The starting design is a 63-residue helical minibinder modelled against a bacterial MPN domain-containing protein.

Target sequence: MTKIKDLPKIERPREKLKKKGVQALHKEELLAIILRTGIKGKNVLQLAQDIFSKYGDKKLIDVAFEELRNIHGVGPTKAAQVMASIELGKRLYKEKVEKEVFINSSEDVLKEVEHIRENKKENFIALYLDARNRLIYKETVSIGTLNANLIHPREVFEPAVRYLAAQIIVAHNHPSGDPEPSTEDLAITKRLAESGKILGIEITDHIIVAKNGFISFKAKRLL

Starting design: SDREVVESYGLRTANAKTPEEVIRLLVGAFVFVMAVGNVEYKRMFLDVFLEGRARALAMRAAQ

Modelled complex:
């Protein structure tokens, strides 16, 4: 019988978590941490494997307390720990999903950048989206008069790499009140779009907001 | 050498076990893509980057 102490030290679930982070753990290792201990003749990792073998991922999510208690080695305490961990995860994930912002139109972009519309200085914002159009990160890239040499592709694309964005939408305001693109706006957009093609991270639109309205580069066929 | 660096990134990216490890390597490769002047090495880093990014996305989708 393999015991946790018989594994290489770096492979023990708690030690692996501390050294490599929670994302490095397989689901059986996560469950082993939740269960804490095995039983006579079966270490905690083997117990976790038995639970997954019996239910699989899908059925374990919906497992009843009494079903868990019927597994050899899973008493009331371990069953409660597993049930509580699953329920807590469900509630936290549900709360996250209910607060998620999706960008499916220019109007959705405007909601995210409305606060800069009447700013006295130009604010350049990048919206980072996943493949499902979920807004996963937002950053003010620059404040002040925009210059193609000051908005560098490295600064715009680094967060997209870090957060695994599939696409980027950029936006900025015109304090003048006129949303028409300047030559600098065209140049910045072209440079970013070219970098996006190379990196496989599309610039899907550039939105200019102003007191008198807005312009979408995509709608105007400027992208 | 730049050859040794790109080969190291390729191997480390292929052997990484988590999306977080792949992303850290991708940020590094991205820096080289943006900084390296030699066209052949830039392309080599870009290839590592694109493959690693596809792998990281796939790992996230499987979770």

The binder leans on the target with its second and third helices. From helix 2, Ile23, Val27, Phe30 and Met34 line the target stretch from Pro153 to Leu164, with Phe30 also reaching target Leu199. From helix 3, Leu46, Phe49 and Leu50 cover a nonpolar patch made of target Val161, Ile198 and Leu199. Binder Arg53 hydrogen-bonds to the backbone of the adjoining target loops, and binder Ala56, Leu57 and Arg60 gather around target Leu164. Elsewhere, binder Thr18 and Glu20 touch target Ala24 and Gln23, respectively.

Nothing here is measured: the structures are predicted, and every effect on binding is a computed judgement of the modelled interface.

## Candidate 1: L26W/M34E

L26W/M34E is predicted to bind far worse than the starting design. Binder Leu26 only grazes target Val161, while binder Met34 rests against target Pro153 and Arg154. After the swaps, the binder cannot be placed reliably. The bulky tryptophan may crowd the interface, or glutamate may be a poor substitute for nonpolar methionine, but the effects cannot be separated.

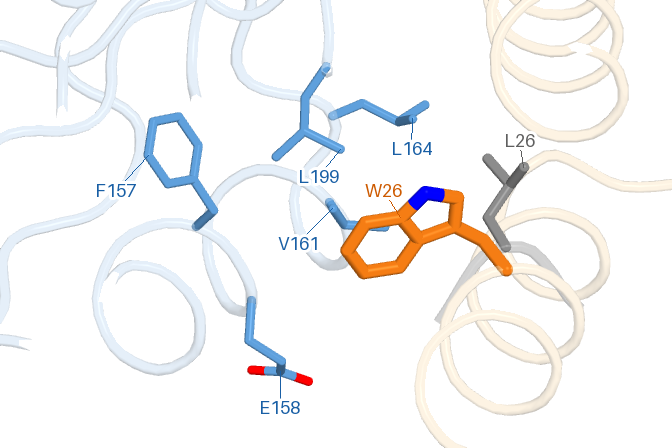
L26W overlaid on the earlier pose, with the old side chain in gray, the new one in orange, and target Phe157, Glu158, Val161, Leu164 and Leu199 in blue. The close-ups each come from a single predicted structure, whose polar contacts are dashed; the text goes by what most predictions agree on, which may be fewer bonds.

## Candidate 2: F30Q/M34Y

F30Q/M34Y brings a large predicted loss. In the incumbent, still the starting design, binder Phe30 nestles among target Arg154, Phe157, Glu158, Val161 and Leu199, with binder Met34 one turn along. The candidate has no dependable binding position. Polar glutamine plausibly fails to replace the ring, though a rigid tyrosine beside target Pro153 could also contribute.

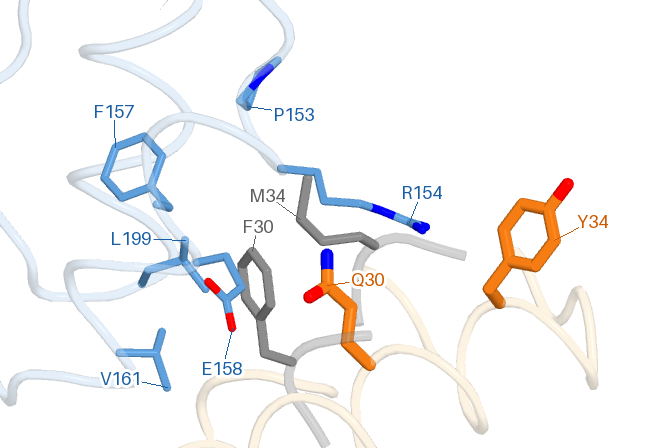
F30Q/M34Y overlaid on the earlier pose, with target Pro153, Arg154, Phe157, Glu158, Val161 and Leu199.

## Candidate 3: R53F

R53F ranks far below the incumbent. Binder Arg53 hydrogen-bonds to the backbone of target Ala165 and Gly200 and lies against target Ile201. With phenylalanine there, the docking becomes uncertain. The likely reason is that these target loops offer backbone carbonyls, to which a phenyl ring cannot donate hydrogen bonds.

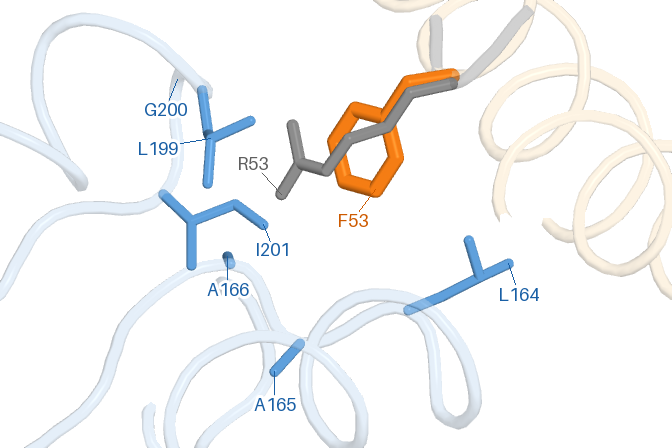
R53F superimposed on the earlier pose, near target Leu164, Ala165, Gly200 and Ile201.

## Candidate 4: R53M

With R53M, the binder underperforms by a wide margin in silico, and no trustworthy arrangement emerges. Methionine keeps much of arginine's length and flexibility but cannot reproduce its bonds to target Ala165 and Gly200. Together with R53F, this suggests that the position depends on arginine's charged, hydrogen-bonding tip.

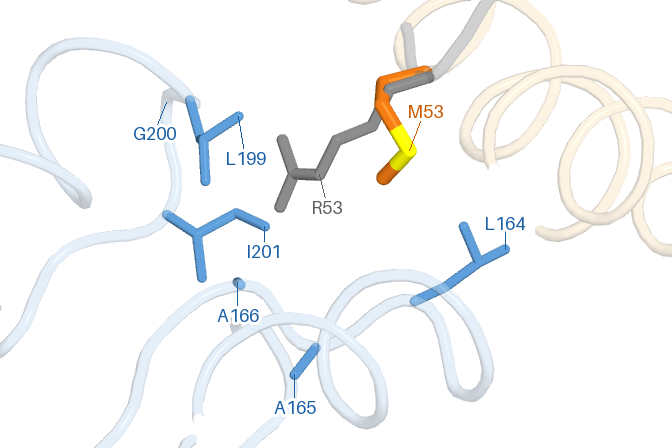
R53M superimposed on the earlier pose, near target Leu164, Ala165, Gly200 and Ile201.

## Candidate 5: L46R

L46R is predicted to bind far better and becomes the incumbent. Binder Leu46 simply leans on target Ile198. Arginine keeps that contact and adds hydrogen bonds to the backbone of target Lys197 and Ile198. These residues lie at the C-terminal end of a helix, where free carbonyls probably welcome a positive side chain.

Neighbouring contacts shift too. Binder Leu50 reaches target Gly200, binder Arg53 trades target Ile201 for Leu164 and Ala166, and binder Phe49 loses target Val161.

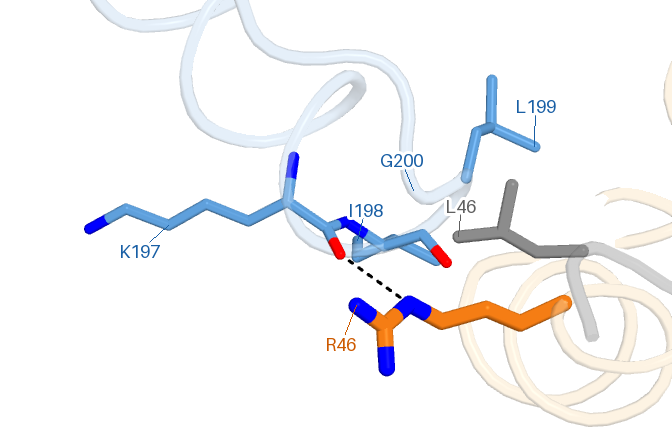
L46R with the old binder overlaid on the new pose, beside target Lys197, Ile198, Leu199 and Gly200.

## Candidate 6: I23L/R46D

I23L/R46D ranks far lower than the new incumbent, so Arg46 stays. Before the swaps, binder Ile23 touches target Arg162 and Leu164, and binder Arg46 bonds to the end of the target helix. Afterwards, the complex is too uncertain to assign contacts. A short, negative aspartate should suit those carbonyls poorly, although leucine's different branching at position 23 may share the blame.

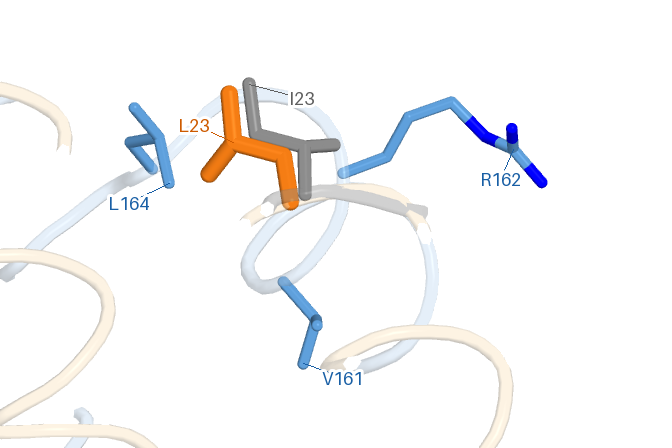
I23L overlaid on the earlier pose, with target Val161, Arg162 and Leu164.

## Candidate 7: V48T/E51A

V48T/E51A yields a large predicted gain, and both swaps join L46R in the incumbent. Neither helix 3 position makes lasting contact with the target, before or after. Elsewhere, binder Met34 picks up target Leu199, and binder Phe45 settles against target Val161 and Leu199. Binder Arg46 gives up its hydrogen bond to target Lys197, while binder Phe49 and Leu50 lose target Leu199 and Gly200, respectively.

The helices may be seating differently, but the contacts do not show why, or which swap matters.

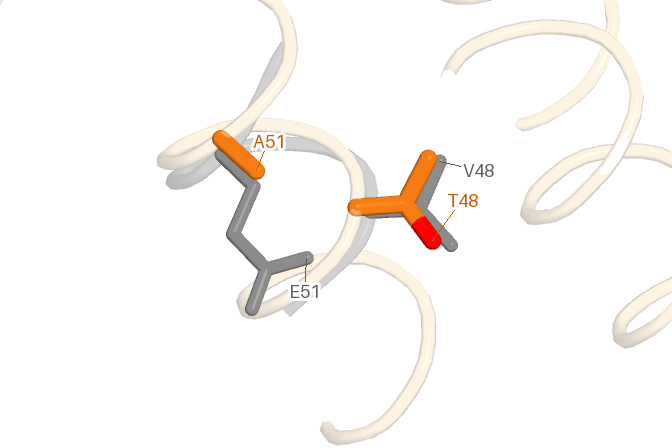
V48T/E51A, with no target residue near enough to be drawn.

## Candidate 8: F30A/R43Y

F30A/R43Y is predicted to bind much worse than the incumbent. At binder position 30, alanine retains target Val161 but loses Arg154, Phe157 and Glu158. Binder Tyr43 rests on target Ile198, which the arginine only brushes, and binder Val27 gains target Glu158. Those additions apparently cannot make up for the missing ring at position 30, though neither swap is tested alone.

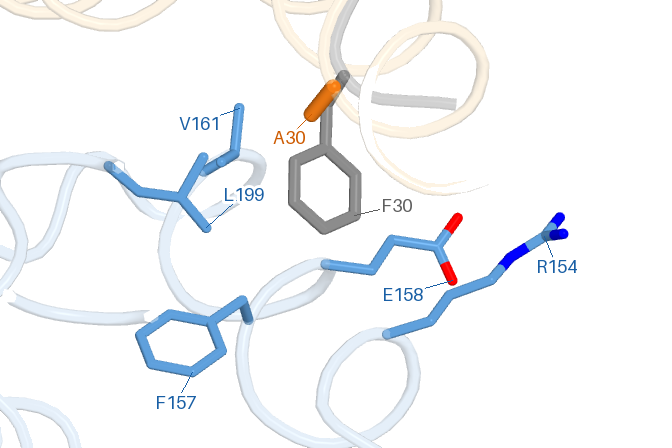
F30A among target Arg154, Phe157, Glu158, Val161 and Leu199.

## Candidate 9: V39L

V39L leaves predicted binding essentially unchanged and is not kept. The longer leucine makes fuller contact with target Ile198 than valine does, while binder Lys42 loses its contact with target Leu199. The changes may simply offset each other.

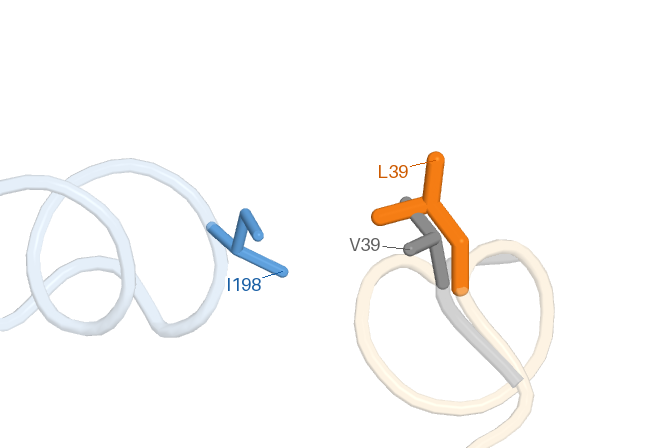
V39L beside target Ile198.

## Candidate 10: V27Q

V27Q ranks about level with the incumbent, which keeps Val27. Valine and glutamine both lie against target Arg162, and the amide gains no hydrogen bond to the target. This contact seems to tolerate a polar side chain as well as a nonpolar one.

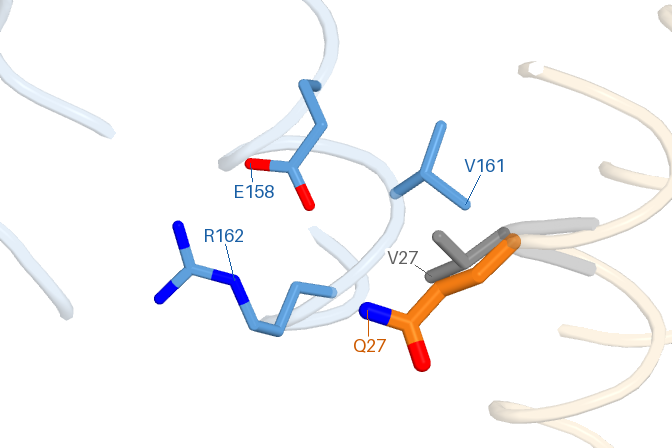
V27Q with target Glu158, Val161 and Arg162.

## Candidate 11: F30Y

F30Y makes little difference in silico, and Phe30 is retained. Tyrosine preserves the ring's contacts with target Arg154, Phe157, Glu158 and Val161 and adds hydrogen bonds to the backbone of target Pro153, Arg154 and Glu158. Those bonds may only repay the cost of taking the hydroxyl out of water, which would leave the shared aromatic ring as the important feature.

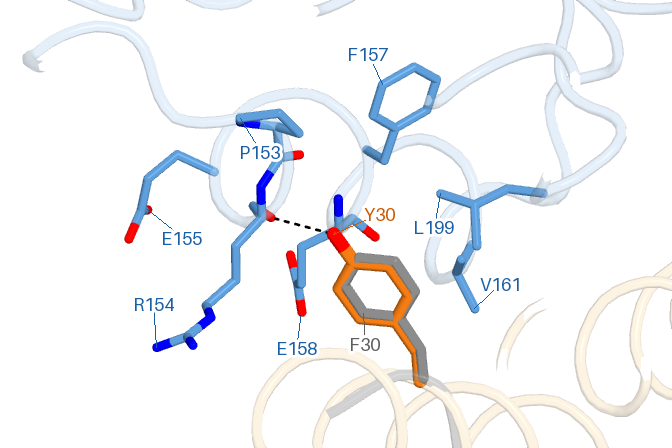
F30Y among target Pro153, Arg154, Phe157, Glu158 and Val161.

## Candidate 12: F30P/L57Q

A large predicted loss follows F30P/L57Q, and the binder's placement becomes unreliable. Proline removes the ring that lies against target Phe157 and Val161, and it is likely to distort helix 2. Glutamine puts a polar group where binder Leu57 meets target Leu164. Either swap could contribute.

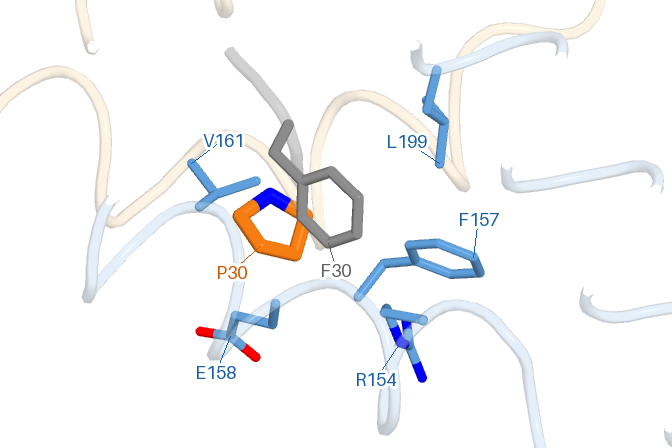
F30P overlaid on the earlier pose, with target Arg154, Phe157, Glu158, Val161 and Leu199.

## Candidate 13: I23S/R53I

I23S/R53I heavily underperforms the incumbent in silico, with no convincing docked position. Serine is probably too small and polar to replace binder Ile23 against target Arg162 and Leu164. Isoleucine cannot make the hydrogen bond from binder Arg53 to the backbone of target Ala165. The single swaps at position 53 suggest that losing arginine could be enough, so the cost of I23S remains unknown.

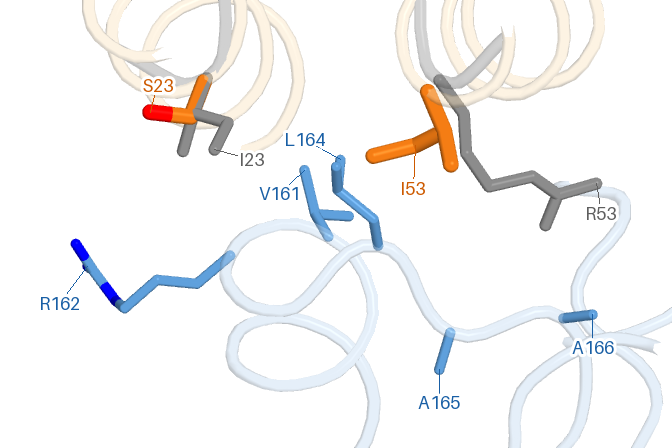
I23S/R53I overlaid on the earlier pose, with target Val161, Arg162, Leu164, Ala165 and Ala166.

## Candidate 14: F49Y

F49Y is predicted to bind about as well as the incumbent and is not carried forward. Both rings sit against target Val161, Leu164 and Ile201, and tyrosine adds hydrogen bonds to the backbone of target Ala160 and Ala165. As at binder position 30, the hydroxyl appears to fit without adding a net benefit.

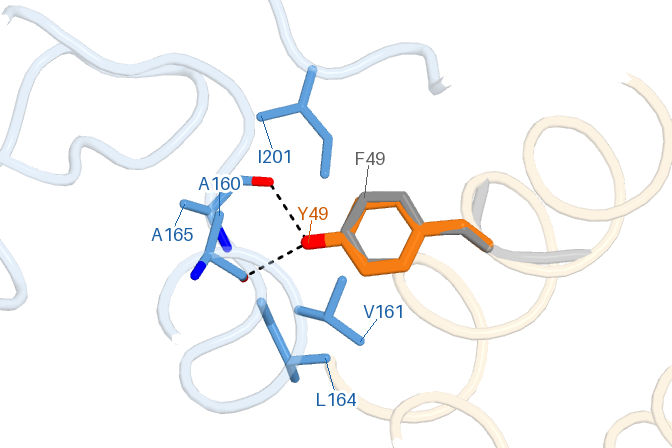
F49Y with the old binder overlaid on the new pose, among target Ala160, Val161, Leu164, Ala165 and Ile201.

## Candidate 15: L50T

L50T roughly ties in the ranking, so the incumbent stands. Binder Leu50 only skims target Gly200, and threonine makes no persistent contact. The backbone hydrogen bond from binder Arg53 moves from target Ala165 to Leu164. Position 50 seems peripheral in this pose.

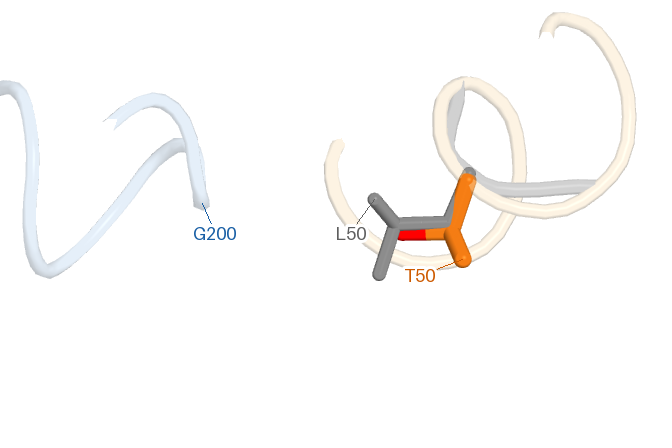
L50T near target Gly200.

## The final design and what the target favors

The best design overall is candidate 7, which carries L46R/V48T/E51A and is predicted to bind far better than the start, with a confidently modelled interface.

Final design: SDREVVESYGLRTANAKTPEEVIRLLVGAFVFVMAVGNVEYKRMFRDTFLAGRARALAMRAAQ

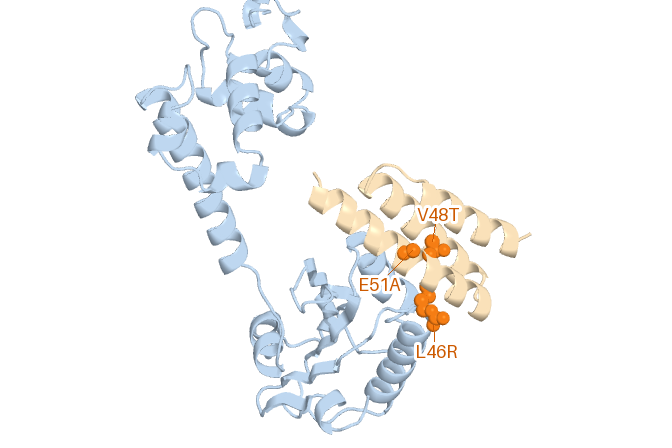
The whole final complex, with the target in pale blue, the binder in pale orange and the side chains that differ from the start as orange spheres.

The predictions favor a binder that covers the nonpolar surface around target Phe157, Val161, Leu164 and Leu199. Binder positions 30 and 49 suit aromatic rings, with phenylalanine and tyrosine performing alike. Binder Ile23, Met34, Phe45 and Leu57 complete the nonpolar face, though their individual contributions are not isolated.

Beside that face, the predictions favor arginine at binder position 53, bonding to the target backbone around Ala165, and at position 46, lying over the helix end at target Ile198 to Gly200. Binder Thr48 and Ala51 are favored as a pair, apparently through an indirect effect, while positions 27, 39 and 50 tolerate the swaps tried.

The clearest thing to avoid is a nonpolar replacement for binder Arg53. On the evidence of paired swaps, the predictions also disfavor removing the aromatic ring at position 30 or placing aspartate at 46.